# Designing a minibinder against a PdaC domain protein

A tyrosine stands on a loop of this target, a deacetylase PdaC domain-containing protein from Sphingosinicella. The site around it includes greasy side chains, acidic groups and accessible backbone, and an 82-residue minibinder is modelled against it. Every structure and outcome here is a computed prediction, with no binding measured.

Target sequence: MTMRAMALWAMLALAACDGQKAKEASAGAETARPQTAPAADVVVPASDLLVKRDTAELDFLWRAPPELAEAPTLLATLRAQALESAKEMQAGALEDMKLRPADAPKLAHFFVQDWTVAADTDALLNIRADISMYTGGAHPNHGFAVKYWDKAERREISFGDLFTDWSAAETLLTPAYCSALDAERLSRRGEIQDGIFNDCPPLGDQPVALVSWPGQDISGFRVLLGPYVAGSYAEGDFEIDVPMTDALRALIKPQYLKAQ

Starting binder: SMRERILRLVEENEEKFPPGILRMFKKLLGDEEVNISEEDLEEVRELIKEALELDDDEDEEDEREDIYWEVLQRFFGPYLFR

Predicted structure:
């Protein structure tokens, strides 16, 4: 494993853990708000935001942001899925232990899924997960997921549902996204390389998070590309920002935009 | 079906799969709600066959695992990390 691969892996794992640890470290500020305000009547128990299992064979952590109190059916769905994943991961970790030679080192499996807020506008809650897992083999792996919640209609939507015409939006987004990805590849690699990781992965197949500053409207989009999507494992993740334009804004359904 | 052919290929060669990766392939290929085009399934089959033809030394085993992860993330990503 090269120095760059080790550093990239460590930074990525720390970023996921830092996001989770930063949320834990700042829990005092968030808990203070529910403790001091009548508006805290939309408070979910802390146990609803966490699924944790630590056994000899599995370290499992699932965490959700308190903002999911505004999307209770989404929270319940994600938590139920996390409980099922924990059962499946535990069973698989035990089965793997039975298949290992008795004198081999026993490496615990792990699964970490850390949901955080990417955007919280008047109309939308957008969350993203950084996911890390180890189920045996040569190294861990990681990926991304996103969820969108329509606050007015109280239901989950997709990234494509933001637009009046997804085909038109994809046509505008794709050149900017592909150009930015290629620029990032060139910056990391120092040259154009031959291989399977020179294409632009189709945008419609990728998790996309919103970029939004506090109290502001959507300012852009972040395409989340895990290992093996735009580069090898050694290259890690690519997070590619595409800024908002007037043309893209015109394609967003008006209920998802602020007048101000 | 192509999905069934791929699952059989995986099951006939289980010793060449890390156990966690094996479980992921079995789950995803056996789930009728996982929608993969026939074109993509054909590519999945070819990549798995390529991985299975690698030797068993450490460098080739690591390359084999990289191919498995490429298949899982490129073709099953929407279902793998959801």
């Amino acid at each position: 494993m090269t120095m760059r691969a080790m550093a990239l892996w460590a930074m990525l794992a720390l970023a996921a853990c830092d996001g989770q640890k930063a949320k834990e470290a700042s829990a005092g500020a968030e808990t203070a708000r529910p403790q001091t305000a009548p508006a805290a009547d939309v408070v979910v128990p802390a146990s609803d935001l966490l699924v944790k299992r630590d056994t000899a064979e599995l370290d499992f952590l699932w965490r959700a942001p308190p903002e999911l109190a505004e999307a209770p059916t989404l929270l319940a769905t994600l938590r139920a899925q996390a409980l099922e994943s924990a059962k499946e991961m535990q069973a698989g970790a035990l089965e793997d232990m039975k298949l290992r030679p008795a004198d081999a080192p026993k490496l615990a499996h792990f699964f970490v899924q850390d949901w955080t807020v990417a955007a919280d506008t008047d109309a939308l809650l957008n969350i993203r997960a950084d996911i890390s897992m180890y189920t045996g083999g040569a190294h861990p792996n990681h990926g991304f997921a996103v969820k969108y919640w329509d606050k007015a209609e109280r239901r989950e939507i997709s990234f494509g549902d933001l637009f009046t015409d997804w085909s038109a939006a994809e046509t505008l987004l794709t050149p900017a996204y592909c150009s930015a990805l290629d620029a990032e590849r060139l910056s990391r690699r120092g040259e154009i390389q031959d291989g399977i990781f020179n294409d632009c992965p189709p945008l419609g197949d990728q998790p996309v998070a919103l970029v939004s500053w506090p109290g502001q409207d959507i300012s852009g989009f972040r395409v989340l590309l895990g290992p093996y999507v735009a580069g090898s494992y050694a290259e890690g993740d690519f997070e590619i920002d595409v800024p908002m334009t007037d043309a893209l804004r015109a394609l967003i359904k008006p209920q998802y935009l602020k007048a101000q | 079906s192509m999905r069934e052919r791929i699952l059989r290929l995986v099951e006939e060669n289980e010793e060449k799969f890390p156990p966690g990766i094996l479980r992921m392939f079995k789950k995803l290929l056996g789930d009728e709600e996982v929608n993969i085009s026939e074109e993509d399934l054909e590519e999945v089959r070819e990549l798995i066959k390529e991985a299975l033809e690698l030797d068993d030394d450490e460098d080739e085993e690591d390359e084999r695992e990289d191919i498995y992860w490429e298949v899982l993330q490129r073709f099953f990503g929407p279902y793998l990390f959801r």

The binder's fourth helix lies against that tyrosine, Y228, while its second helix and C-terminal tail meet other parts of the site. All mutations are in the binder, and each mutant is made from, and compared with, the best design so far.

## 1. What does R74Y do in the fourth helix?

Predicted affinity is much lower. Binder R74 forms a salt bridge with target D199, whereas the tyrosine mutant cannot be placed reliably on the target. The lost charge or the rigid ring could be responsible. The starting design stays.

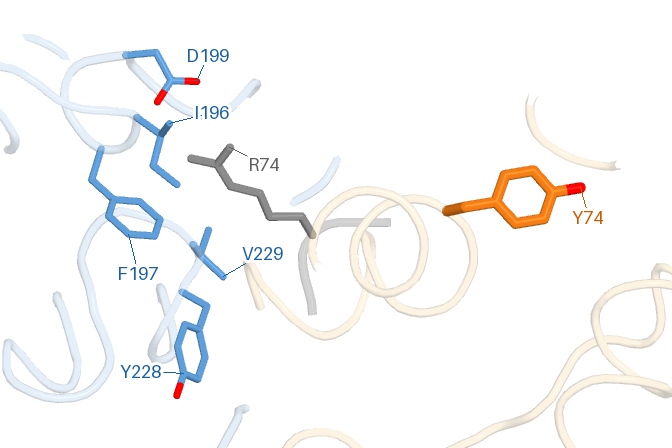
R74Y overlaid on the earlier pose near target D199 and Y228, with the old side chain gray, the new one orange and target residues blue. These views use one predicted model apiece and draw its polar contacts as dashes; the text goes by what most predictions agree on, which may be fewer bonds.

## 2. How does R74Q fare at the same position?

Predicted affinity is about the same. Glutamine trades the D199 salt bridge for a hydrogen bond to the backbone of target Y228, and the binder shifts, with its M24 now resting on target T135. The charge therefore seems dispensable if a flexible polar side chain takes over. R74 is retained.

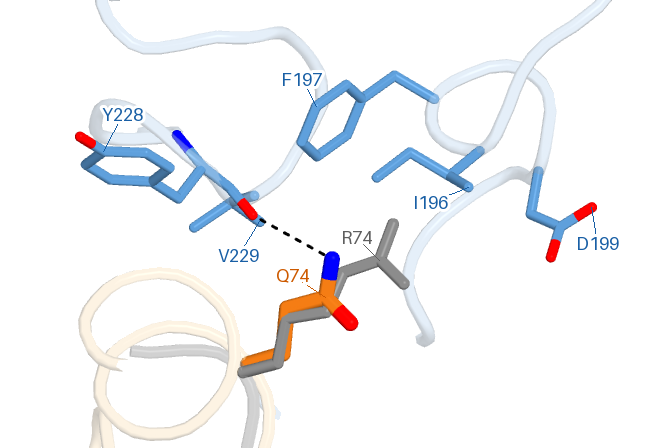
R74Q beside target D199, Y228 and V229.

## 3. What happens with R23K, D66S and F81D together?

The mutant has far lower predicted affinity and is set aside. Originally, binder R23 lies against target G92, D66 hydrogen-bonds to target Y228, and F81 nestles against target I131, M133, H142 and G143. The mutant has no dependable binding pose, and this combination cannot tell us which mutation matters.

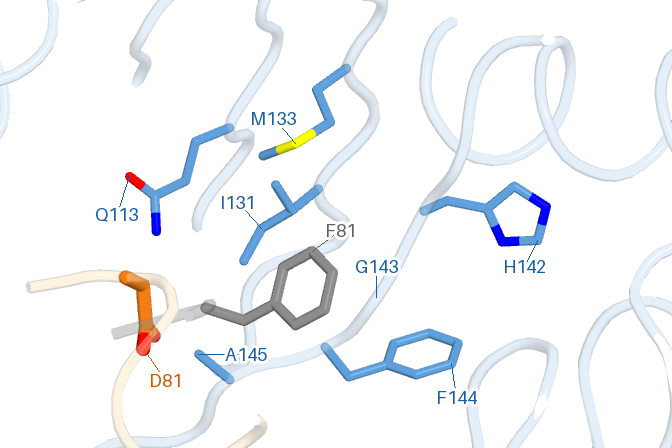
F81D overlaid on the earlier pose, among target I131, M133, H142 and G143.

## 4. And F81D on its own?

Predicted affinity again falls steeply, so F81 stays. Once more the binder finds no convincing position. Aspartate removes a broad hydrophobic ring and brings a charge toward target I131 and M133, which probably offer little in return for shedding its water. This mutation alone could account for the previous result.

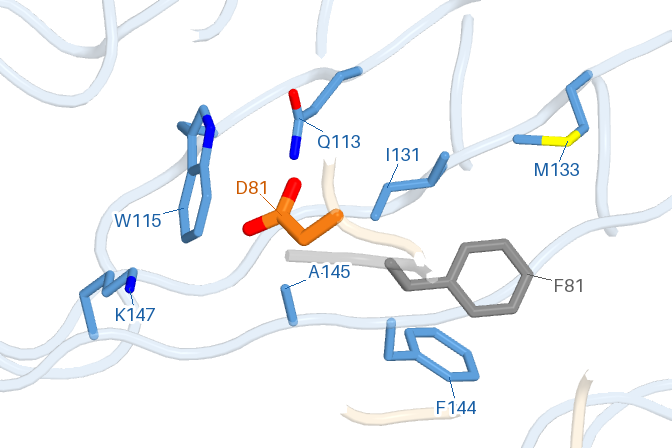
F81D overlaid on the earlier pose, near target W115, I131 and M133.

## 5. What comes of D66N in the fourth helix?

Predicted affinity is higher, and this mutant becomes the best design so far. Asparagine hydrogen-bonds to target Y228 and leans on it just as aspartate does, so the local contacts do not explain the gain. A neutral side chain may sit more comfortably beside the ring. Elsewhere, binder M24 meets target T135, and binder R82 gains a backbone hydrogen bond to target Q113.

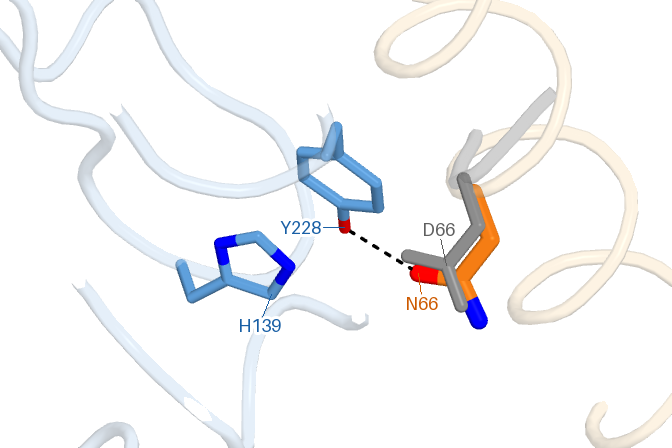
D66N next to target H139 and Y228.

## 6. How do N66S, E70M and P78K act in combination?

They give higher predicted affinity, and all three are carried forward. Binder S66 still touches target Y228 but gives up the hydrogen bond. Where E70 only grazes target I196 and Y228, M70 settles against both and against F197. K78 has no lasting contact, replacing a proline that brushes target D205. Methionine on a hydrophobic patch is a plausible source of the gain, though it is not tested alone.

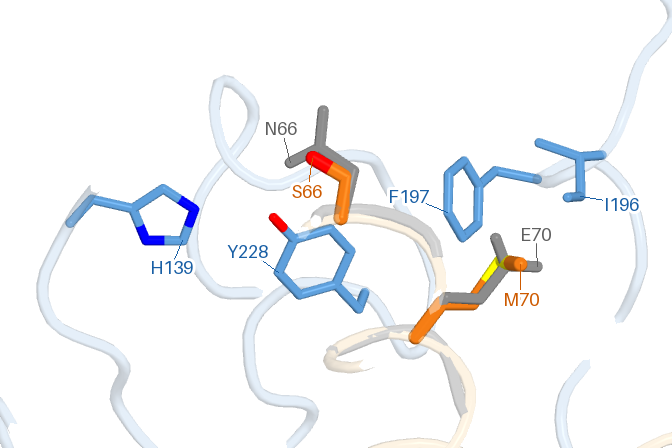
E70M and N66S with target H139, I196, F197 and Y228.

## 7. What is the effect of R82Q at the binder's C-terminus?

Predicted affinity is essentially unchanged. Both residues make a backbone hydrogen bond to target Q113, which suggests that the arginine side chain adds little. The mutation is not adopted.

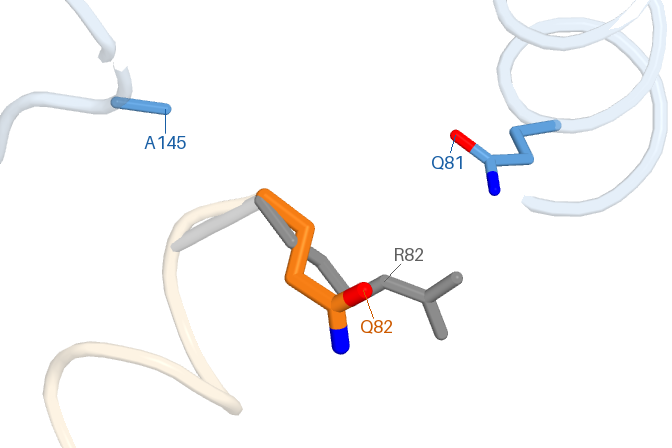
R82Q near target Q81 and A145.

## 8. What follows from R23Q, Q73W and R74E?

Predicted affinity drops sharply, and the mutant is discarded. In the best design so far, binder R23 forms salt bridges with target E95 and D96, and R74 pairs with target D199 and bonds to the V229 backbone. Binder Q73 hydrogen-bonds to target N141 and the backbones of H142 and P227.

The mutant yields no trustworthy pose. Lost charge pairing, a bulky tryptophan in a polar niche and an acid facing an acid could each contribute.

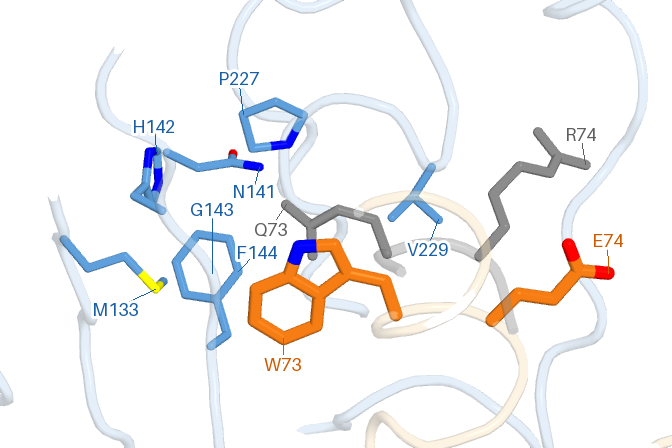
Q73W and R74E near target N141, H142, P227 and V229.

## 9. Where do R23Q, W69H and Q73L lead?

This mutant's predicted affinity is far lower, and it is not kept. Binder Q23 loses arginine's hold on the target. H69 preserves tryptophan's contacts with target N141 and Y228, adds a hydrogen bond to N141 and reaches H139. L73 also touches N141 and Y228, but its hydrocarbon side chain cannot make glutamine's hydrogen bonds. The new contacts, including a salt bridge from binder K78 to target D205, apparently fail to offset the losses.

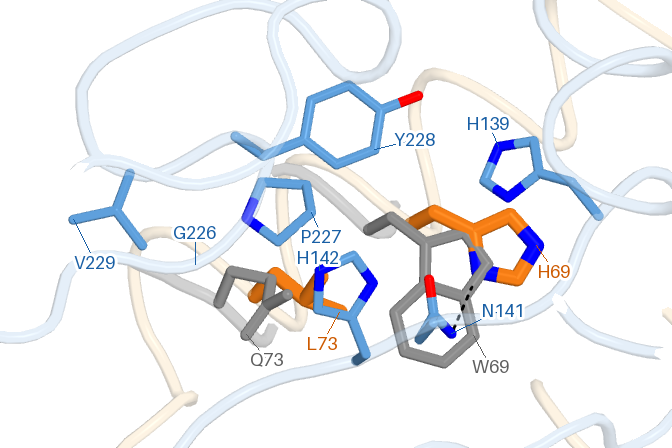
Q73L and W69H among target H139, N141, P227 and Y228.

## 10. How does the binder respond to R23K, E65A and F81M?

Its predicted affinity is much lower, so none is retained. K23 stays positive yet loses the salt bridges to target E95 and D96, perhaps because lysine is shorter and lacks arginine's forked tip. Binder E65 rests on target G137 and A138 and bonds to the A138 backbone, whereas A65 makes no stable contact. M81 keeps much of phenylalanine's hydrophobic seat and gains a backbone hydrogen bond to target Q113, but loses H142. Their separate costs are unknown.

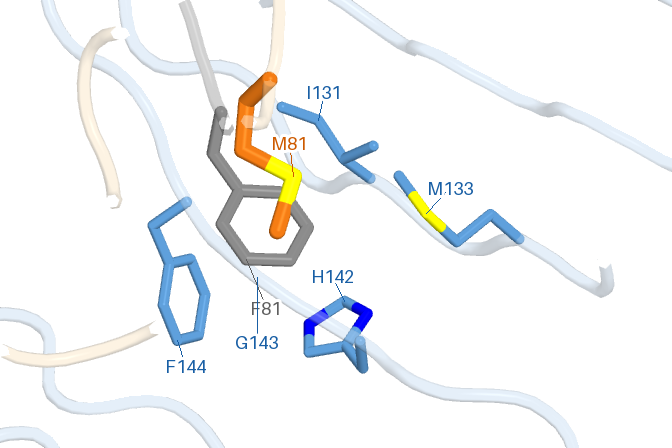
F81M against target I131, M133, H142 and G143.

## 11. What about R23S, M24K and R82Q?

A large fall in predicted affinity rules this mutant out. Binder S23 no longer engages the target's acidic helix, K24 hydrogen-bonds to target T135 where methionine rests against it, and Q82 loses the backbone bond to target Q113. Since R82Q alone makes little difference, suspicion falls mainly on the two mutations in the second helix.

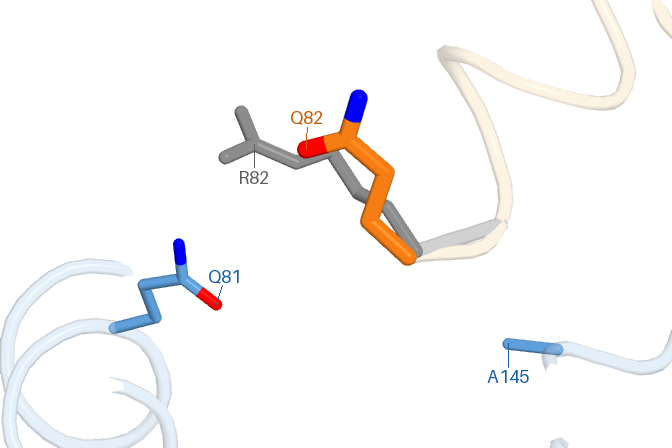
R82Q in this mutant, with target Q81 and A145.

## 12. What does R74K do on its own?

Predicted affinity holds about level. Lysine keeps the salt bridge with target D199 and drops the hydrogen bond to the V229 backbone. Together with R74Q, this suggests that the position accepts several long, flexible hydrogen-bond donors. Arginine remains.

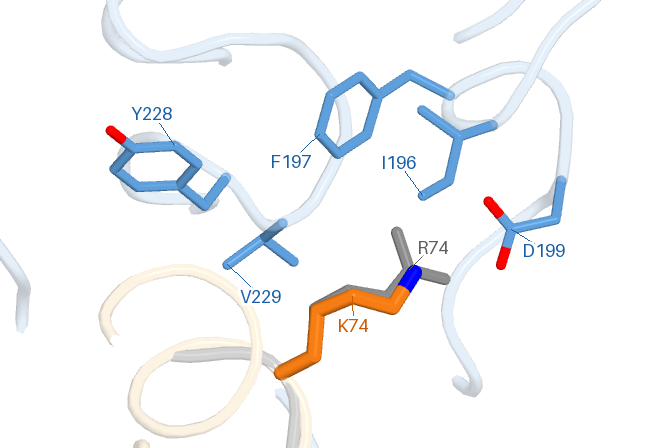
R74K near target D199 and V229.

## 13. What is the result of D62L in the fourth helix?

There is no appreciable change in predicted affinity, and D62 stays. Aspartate and leucine both merely skim target A138. A hydrophobic side chain presumably has too little surface to bury at this edge of the interface.

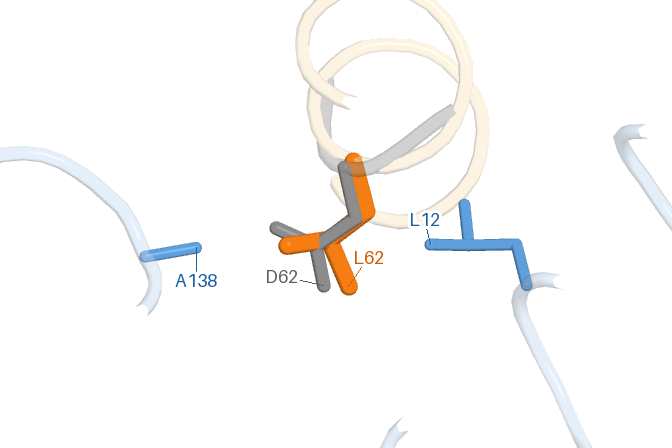
D62L with target L12 and A138.

## 14. How does G20N play out in the second helix?

Predicted affinity is lower. Binder G20 lightly touches target D96 and T135. Asparagine makes fuller contact with T135, but binder E65 no longer rests against target A138. The added side chain may nudge the two proteins apart at a close approach. Glycine is kept.

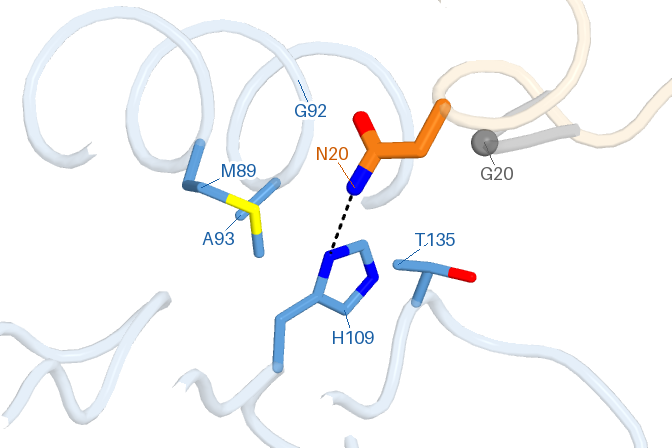
G20N near target G92, A93 and T135.

## 15. What do R23Y, D62E and R74E bring?

They leave predicted affinity far lower and are not taken up. Binder Y23 bonds to target E88 instead of E95 and D96, while E62, like D62, only brushes target A138. Binder E74 pairs with target R4 in place of D199. The pose moves, and binder Q73 loses its bonds to target N141 and P227. The new contacts seem a poor exchange, although no single mutation can be blamed.

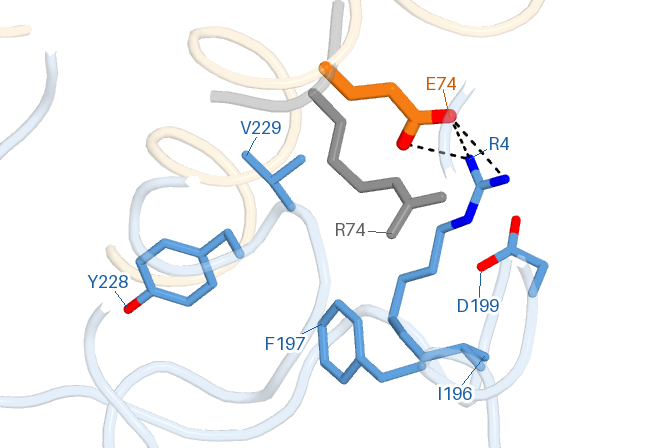
R74E with target R4, D199 and V229.

## 16. What happens with L7K, M24F and Q73G?

Much lower predicted affinity results, and the best design so far stands. Binder position 7, in the first helix, has no persistent target contact either way. F24 lies against target M133 rather than T135, and the pose shifts. G73 loses glutamine's hydrogen bonds and only grazes target V229. Those lost bonds are a likely cost, but glycine in a helix, or lysine replacing leucine, could also unsettle the binder's fold.

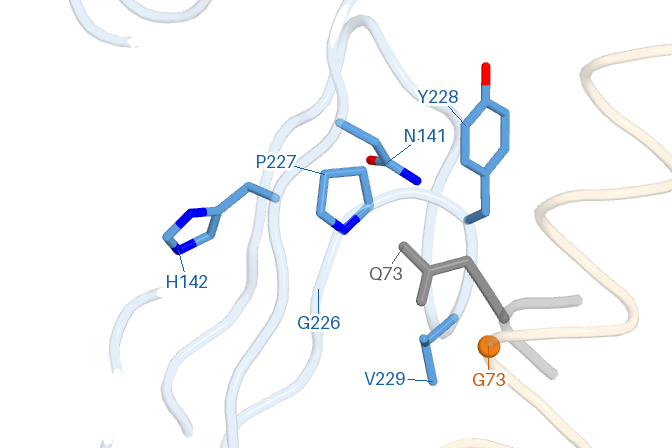
Q73G near target N141, H142, P227 and V229.

## What this target wants from a binder

The best design overall is mutant 6, which differs from the start by D66S, E70M and P78K. Its predicted affinity is much higher than the starting design's, and its interface is modelled with confidence.

Final binder: SMRERILRLVEENEEKFPPGILRMFKKLLGDEEVNISEEDLEEVRELIKEALELDDDEDEEDERESIYWMVLQRFFGKYLFR

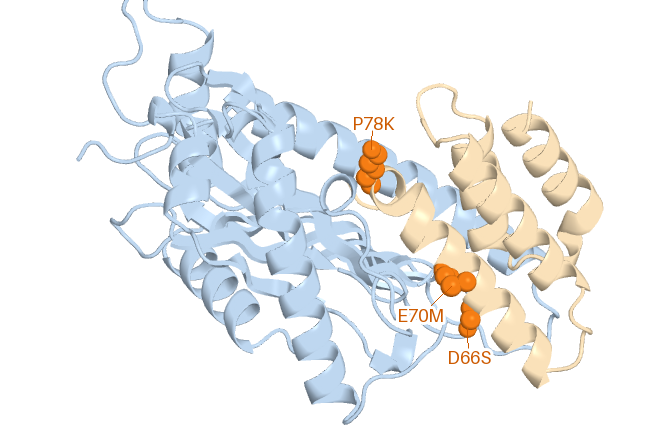
The final complex, with the target pale blue, the binder pale orange and the side chains that differ from the start as orange spheres.

The predictions favor a helix that surrounds target Y228, with a small neutral residue at binder position 66, tryptophan at 69 and methionine at 70 reaching target I196 and F197. They also favor a hydrophobic side chain at binder position 81, where phenylalanine covers target I131 and M133.

Polar contacts complete the interface. Binder Q73 bonds to target N141 and nearby backbone, E65 to the target's A138 backbone, and R23 and K27 to the acidic helix carrying E88, E95 and D96. Every mutant that replaces R23, E65 or Q73 has much lower predicted affinity, though none is changed alone. Binder position 74 tolerates arginine, lysine or glutamine, and positions 62 and 82 show some freedom.

The clearest things to avoid in the binder, by these predictions, are aspartate at 81, tyrosine at 74 and asparagine in place of G20. An acid at 74, facing target D199, is also suspect.